Mutations in a minibinder against a Nitrospirota HTH protein

The target is a DNA-binding helix-turn-helix (HTH) domain-containing protein from Nitrospirota, possibly a single domain of it.

Target sequence: MEKEKSKLMNALEAFEKDFIISTMQTQGWSRKKTALDLGIPISTLKYKMKKLGIYESVPKRRTVKPKVL

Starting minibinder sequence: MESEEERRRRREIRRFIRRSSKDYKRMKRAIEESNLPPEIKEKAIEALDLAHKFVIARSNGNVSEEELKNHETYMNRAIRLIRFVIESYEQ

Predicted complex (target, then binder):
Amino acid sequence: MEKEKSKLMNALEAFEKDFIISTMQTQGWSRKKTALDLGIPISTLKYKMKKLGIYESVPKRRTVKPKVL
Amino acid sequence: MESEEERRRRREIRRFIRRSSKDYKRMKRAIEESNLPPEIKEKAIEALDLAHKFVIARSNGNVSEEELKNHETYMNRAIRLIRFVIESYEQ
């Protein structure tokens, strides 16, 4: 069940993760500013970050993601 | 004082928002009508909603021309990904 669907779920999660990380990088890893920029409550952002495994608070270099499924 | 450049940019932003809203509605319906499993539908709708909220939040006149030109919006990326997901599953 999860195994057979994992490729599609992984692609959707990767997009959401990349989107949040890109916005975090733009906002200096401020969760408050990122939530405002995304138009969602900060509690929703925290939930999404936990669910997607985004635990780093250290800024990363900008990453170009050429991948489109 | 309003410049021609600012007026042009405002028109482009408005057009972009209008197109994005139509694409959002169309894609949400496509997800709902698809044969995707419920958990994948839920995740796809979450991604689409997030991208759409981003478009709305950034449309208040601070969207740079670079964001409009140089990158496909996250909305367009979400739509292409979701279309691919639907097509891949239904194959």

All structures and binding effects described here are computational predictions, not experimental measurements.

Step 1. A78S weakens predicted binding relative to the starting design, which serves as the baseline, the best design so far. Ala78, in the binder's fourth helix, rests against target Phe15, and the serine variant cannot be placed reliably on the target. A hydroxyl may be poorly accommodated beside this aromatic ring, where a methyl group needs no hydrogen-bonding partner. Ala78 is retained.

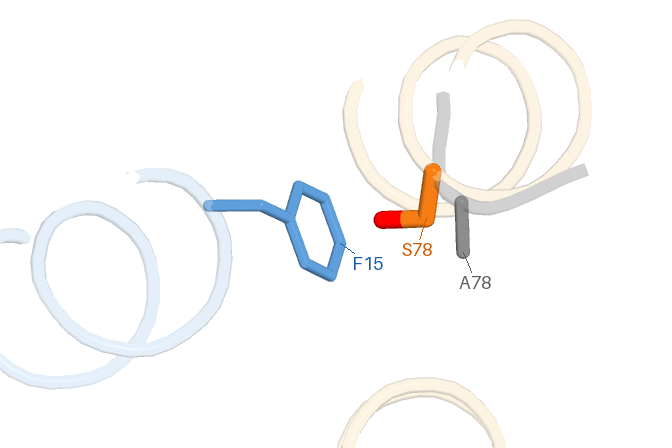
A78S is overlaid on the baseline pose near target Phe15, with the old side chain gray, the new one orange and target residues blue. Here and below, any dashes link polar atoms that lie close in one sampled model; some don't hold up in repeat predictions, and the text doesn't count them.

Step 2. With R77H, predicted binding is weaker. Binder Arg77, also in the fourth helix, lies against target Phe15 and forms a salt bridge with target Asp18. Histidine is shorter and mostly uncharged, so it may reproduce neither interaction, but the variant's position on the target is too uncertain to tell. The baseline is unchanged.

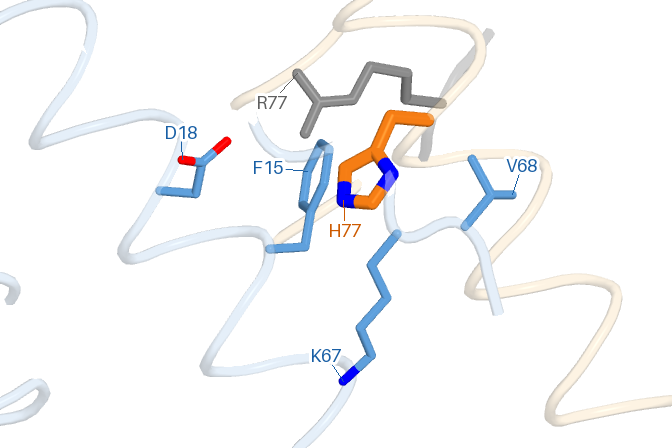
R77H is overlaid on the baseline pose with target Phe15, Asp18, Lys67 and Val68.

Step 3. E39N gives weaker predicted binding. Glu39, in the binder's second helix, pairs with the positive charge of target Lys5. Asparagine is neutral and shorter, which plausibly removes a useful attraction, although no dependable complex emerges for the variant. Glu39 stays.

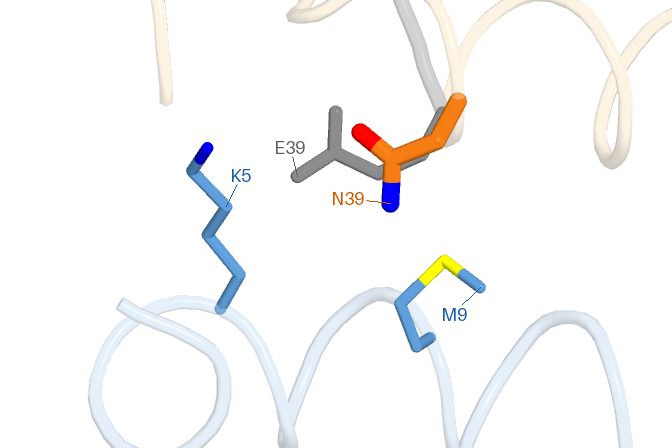
E39N is overlaid on the baseline pose with target Lys5 and Met9.

Step 4. Predicted binding is weaker with E39Y, and the binding geometry is again unresolved. Tyrosine offers a broad ring but cannot form a salt bridge with target Lys5. Since a small and a large neutral replacement fare alike, the negative charge is probably what matters here. The mutation is not kept.

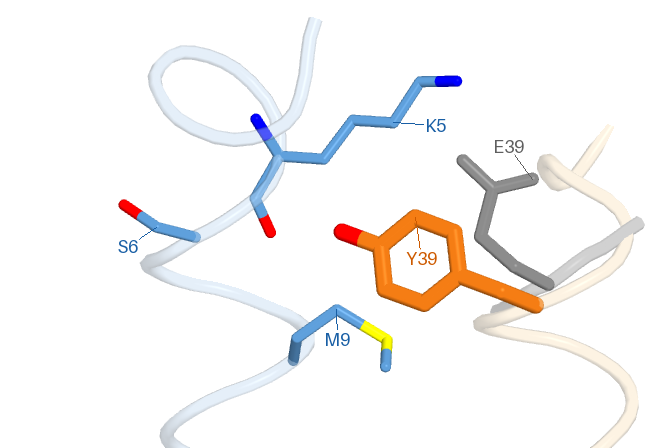
E39Y is overlaid on the baseline pose with target Lys5, Ser6 and Met9.

Step 5. P37A leads to weaker predicted binding. Pro37 sits in the loop before the binder's second helix and touches target Lys5. The alanine variant has no well-defined placement on the target. Proline restricts the backbone, so its removal may loosen the loop as well as alter the contact. The starting design remains the baseline.

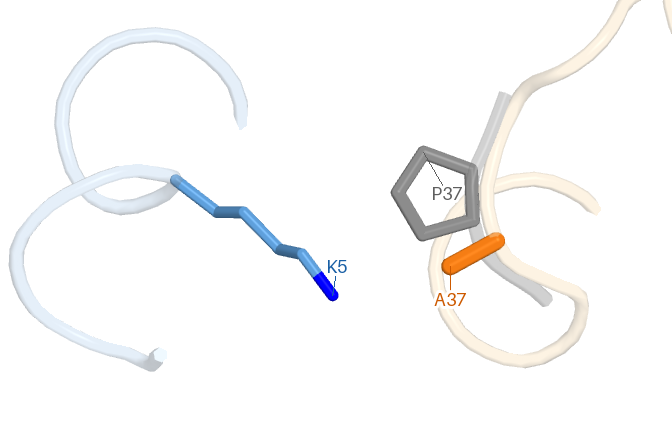
P37A is overlaid on the baseline pose beside target Lys5.

Step 6. Y74W makes predicted binding much stronger. In the binder's fourth helix, Tyr74 contacts target Phe19 and hydrogen-bonds to target Ser22. Tryptophan gives up that hydrogen bond but spreads across target Phe15, Asp18, Phe19 and Ser22. The larger ring probably covers this partly aromatic surface more completely. The salt bridge between binder Arg77 and target Asp18 also disappears, so it is evidently dispensable in this setting. The Y74W variant becomes the baseline.

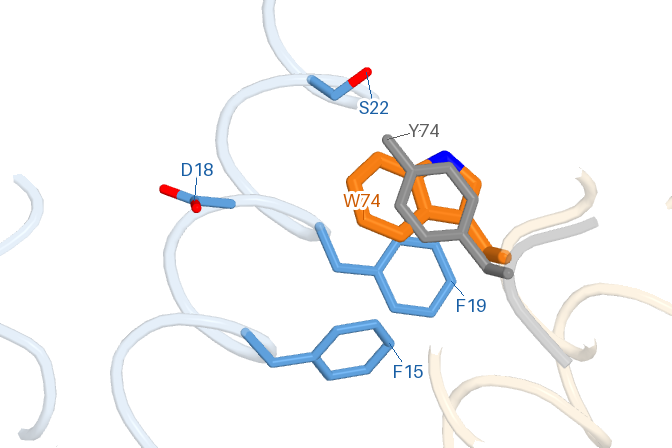
Y74W is shown with target Phe15, Asp18, Phe19 and Ser22.

Step 7. For K43A, predicted binding is weaker than that of the new baseline. Lys43, in the binder's second helix, runs along target Met9, Leu12 and Glu13, whereas alanine keeps the hydrophobic neighbors and loses Glu13. Elsewhere, binder Glu46 switches its salt bridge from target Lys48 to Lys51, and binder Arg58 settles against target Asp37. Removing a positive charge near target Glu13 and Glu16 may account for the decline. Lys43 is retained.

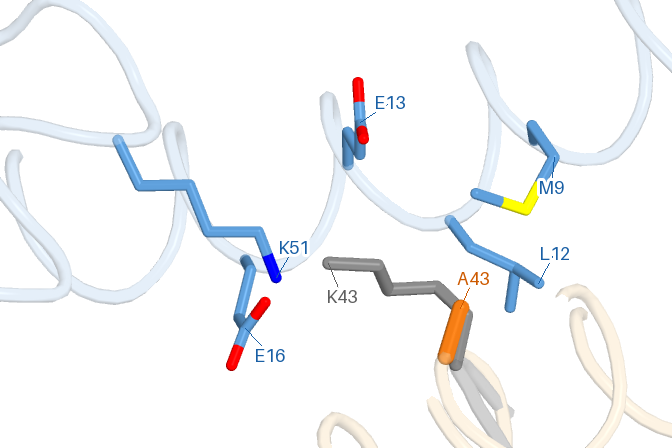
K43A is shown with target Met9, Leu12, Glu13, Glu16 and Lys51.

Step 8. K53Y yields weaker predicted binding. Lys53, farther along the binder's second helix, only grazes target Leu38, Gly39 and Ile40, while tyrosine makes a firmer contact with target Ile40. A ring against an aliphatic side chain is chemically reasonable, so the contacts leave the result unexplained. The baseline stands.

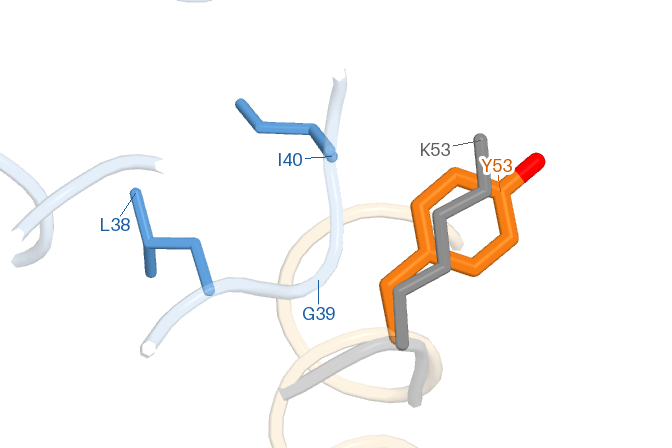
K53Y is shown with target Leu38, Gly39 and Ile40.

Step 9. With P37K, predicted binding is much weaker. The binder's loop proline adjoins target Lys5, and its replacement leaves the arrangement of the complex uncertain. Like alanine, lysine lacks proline's backbone constraint. It also brings a positive charge close to that of target Lys5, which could explain the larger penalty. Pro37 stays.

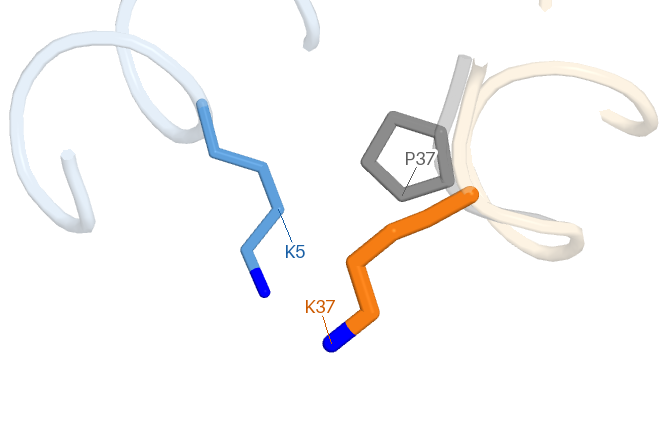
P37K is shown beside target Lys5.

Step 10. A44V produces much weaker predicted binding. Ala44, in the binder's second helix, faces target Leu12, and the valine variant cannot be positioned with confidence. Although valine is more hydrophobic, its branched side chain may not fit where the two proteins approach closely. The mutation is discarded.

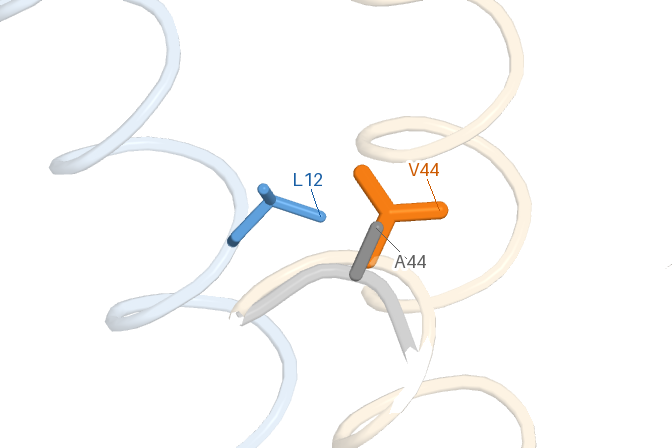
A44V is overlaid on the baseline pose beside target Leu12.

Step 11. I40L leaves predicted binding essentially unchanged. At this position in the binder's second helix, both isoleucine and leucine contact target Lys5, Leu8 and Met9. Binder Ser88 additionally reaches target Leu8, without evident benefit. The site appears to accept either branching pattern in a hydrophobic side chain of this size. The baseline keeps Ile40.

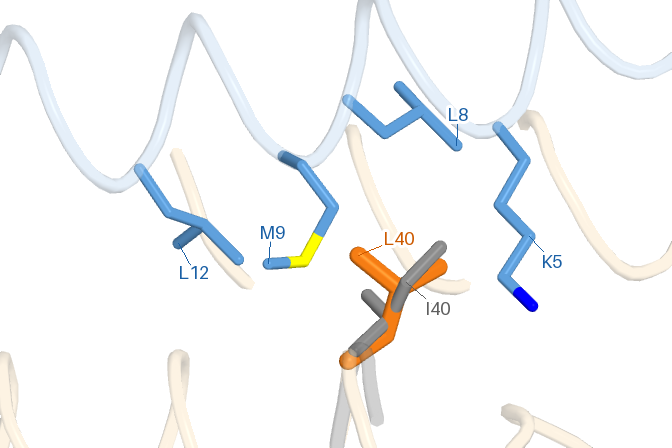
I40L is shown with target Lys5, Leu8, Met9 and Leu12.

Step 12. Predicted binding is much weaker for K43I. Isoleucine touches target Met9, Leu12 and Glu13, just as lysine does, and binder Arg58 gains contact with target Asp37, so the contacts alone do not explain the decline. Both replacements of Lys43 remove a charge that suits the nearby target glutamates. Isoleucine may fare worse than alanine because it also puts rigid, nonpolar bulk beside them. Lys43 is again retained.

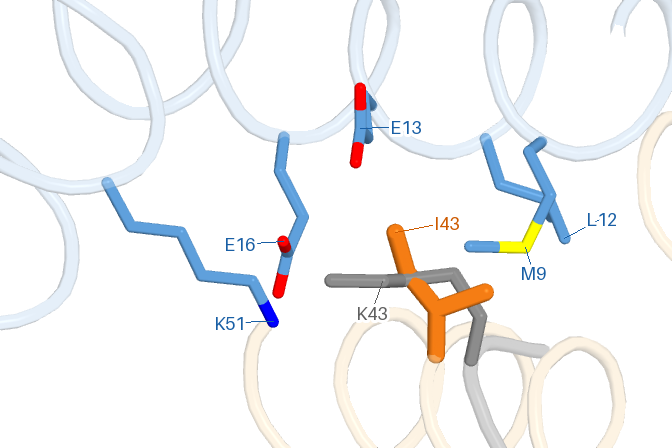
K43I is shown with target Met9, Leu12, Glu13, Glu16 and Lys51.

Step 13. A44M results in much weaker predicted binding. The close contact of binder Ala44 with target Leu12 gives way to a complex whose geometry is unresolved. Methionine is flexible and unbranched yet fares as poorly as valine, which suggests that side-chain volume is the limitation. The baseline is unchanged.

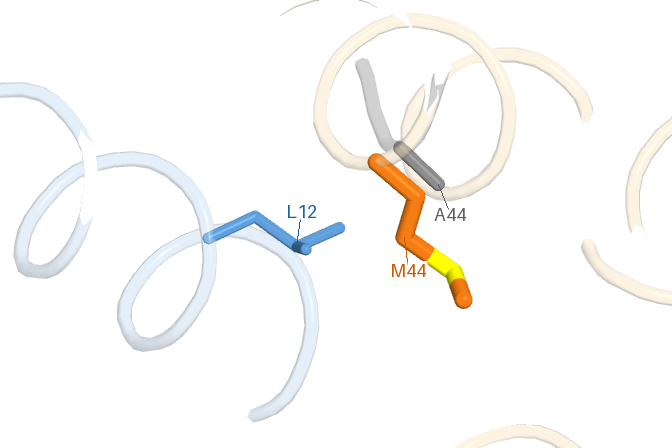
A44M is overlaid on the baseline pose beside target Leu12.

Step 14. With F54Q, predicted binding is stronger. Phe54, in the binder's second helix, lies against target Phe19, Asp37 and Leu38, and its backbone hydrogen-bonds to that of Leu38. Glutamine preserves the backbone bond and the contacts with Phe19 and Leu38, and adds a hydrogen bond to Asp37. It probably suits this mixed surface because its methylene groups can meet nonpolar residues while its amide engages a polar partner. The Y74W/F54Q design becomes the baseline.

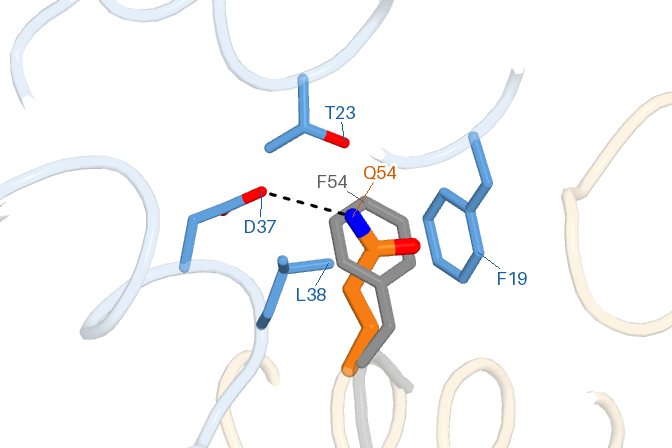
F54Q is shown with target Phe19, Thr23, Asp37 and Leu38.

Step 15. I17Q weakens predicted binding. The position is in the binder's first helix, and neither side chain makes a persistent contact with the target. The interface therefore offers no explanation, although losing a hydrophobic residue could disturb the binder's own helical packing. Ile17 stays.

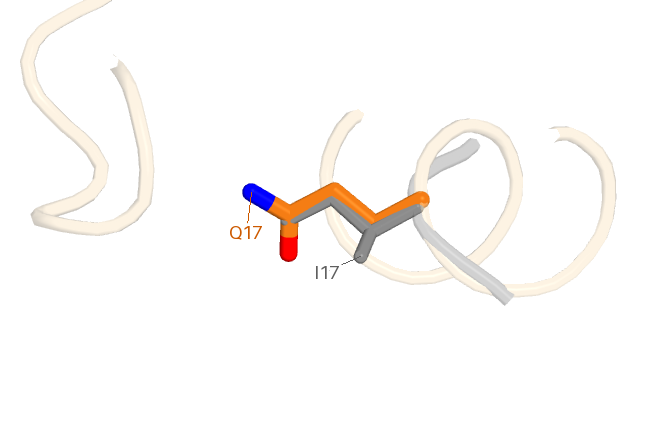
I17Q is shown with no target residue close enough to be drawn.

Step 16. R80D gives weaker predicted binding. Neither arginine nor aspartate at this position in the binder's fourth helix consistently touches the target, but binder Leu50 loses its contact with target Glu16. The effect is presumably indirect, perhaps arising from the charge reversal or from aspartate's poor helix-forming tendency. The mutation is not kept.

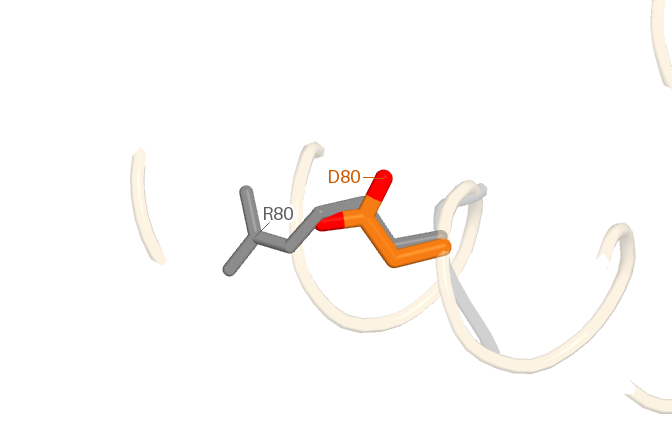
R80D is shown with no target residue near enough to appear.

Step 17. Predicted binding is about the same with Y89W. Tyr89, at the end of the binder's fourth helix, touches target Met1 and Leu8. Tryptophan keeps Leu8 but exchanges Met1 for target Glu4 and Lys5, and binder Glu39 moves against target Lys5. Unlike at position 74, the larger ring brings no advantage, possibly because its new neighbors are charged, flexible residues at the edge of the interface. Tyr89 is retained.

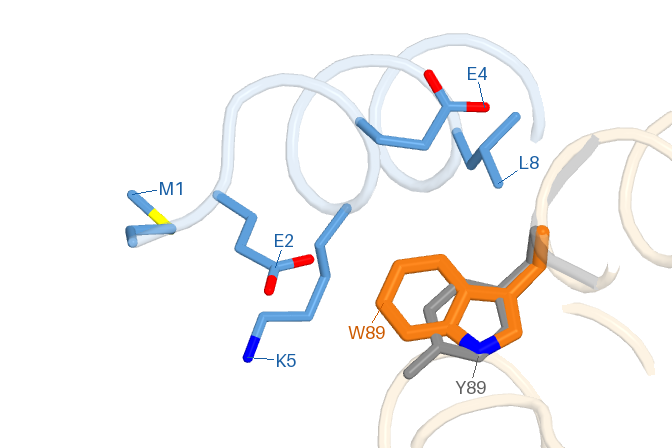
Y89W is shown with target Met1, Glu2, Glu4, Lys5 and Leu8.

Step 18. R58E makes predicted binding much weaker. Arg58, in the binder's second helix, forms a salt bridge with target Asp37, whereas glutamate places a like charge beside it. Binder Gln54 also loses its side-chain contact and backbone hydrogen bond with target Leu38, and binder Glu46 no longer touches target Glu16. Repulsion probably pries open this end of the interface. Arg58 stays.

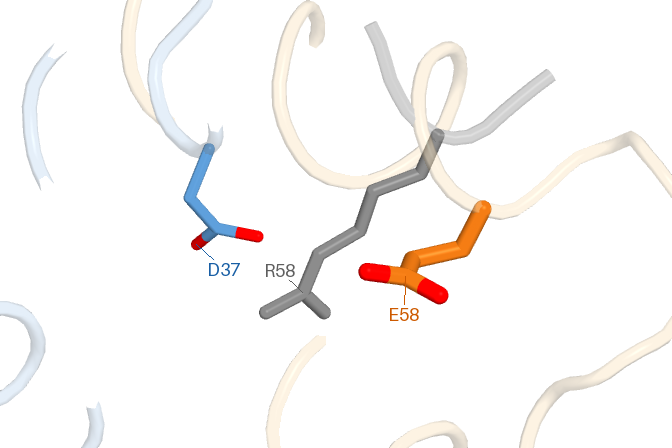
R58E is shown beside target Asp37.

Step 19. L81M has no appreciable effect on predicted binding. Leu81, in the binder's fourth helix, contacts target Ala11, Leu12 and Phe15. Methionine retains only Phe15, while binder Arg77 gains contact with the same ring, which may offset the loss. The baseline keeps Leu81.

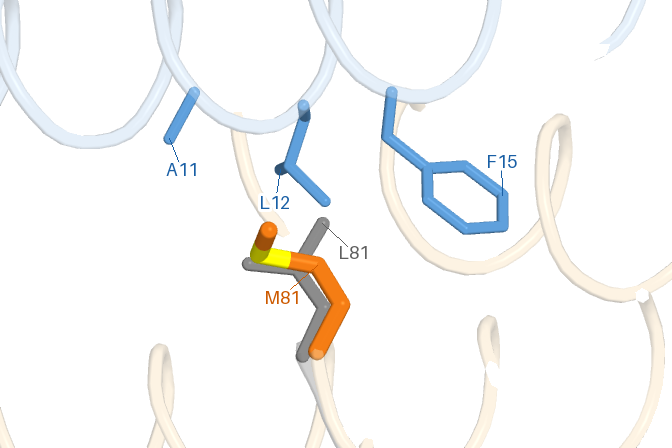
L81M is shown with target Ala11, Leu12 and Phe15.

The best design overall is Y74W/F54Q, whose interface is modelled with confidence and whose predicted binding is much stronger than that of the starting design.

Final minibinder sequence: MESEEERRRRREIRRFIRRSSKDYKRMKRAIEESNLPPEIKEKAIEALDLAHKQVIARSNGNVSEEELKNHETWMNRAIRLIRFVIESYEQ

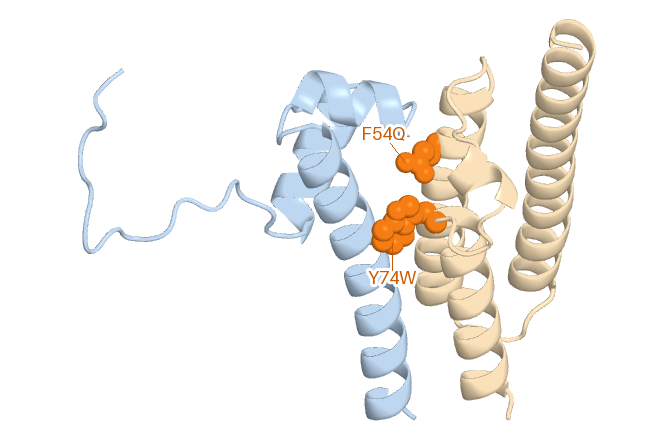
The final complex is shown with the target pale blue, the binder pale orange and the side chains that differ from the start as orange spheres.

The predictions favor a binder whose second and fourth helices cover the target's hydrophobic stripe of Leu8, Met9, Leu12, Phe15 and Phe19, together with Leu38. On the binder, Ile40, Ala47, Leu50, Leu81, Val85 and Tyr89 supply much of this nonpolar surface, with similar side chains tolerated at positions 40, 81 and 89. Position 74 benefits most from a change, favoring tryptophan across target Phe15 and Phe19. Alanine is preferred at binder position 44, facing target Leu12, and at 78, facing target Phe15. Around this core, the predictions favor polar complementarity: binder Gln54 and Arg58 at target Asp37, binder Glu39 at target Lys5, and binder Lys43, which forms a salt bridge with target Glu16 in the final design.

They disfavor added bulk at binder position 44, a hydroxyl at 78, neutral residues at 39 or 43, a negative charge at 58 and replacement of Pro37. They also favor keeping binder Ile17, Lys53, Arg77 and Arg80 over the substitutes tried, even though these residues have little or no direct contact with the target in the final design.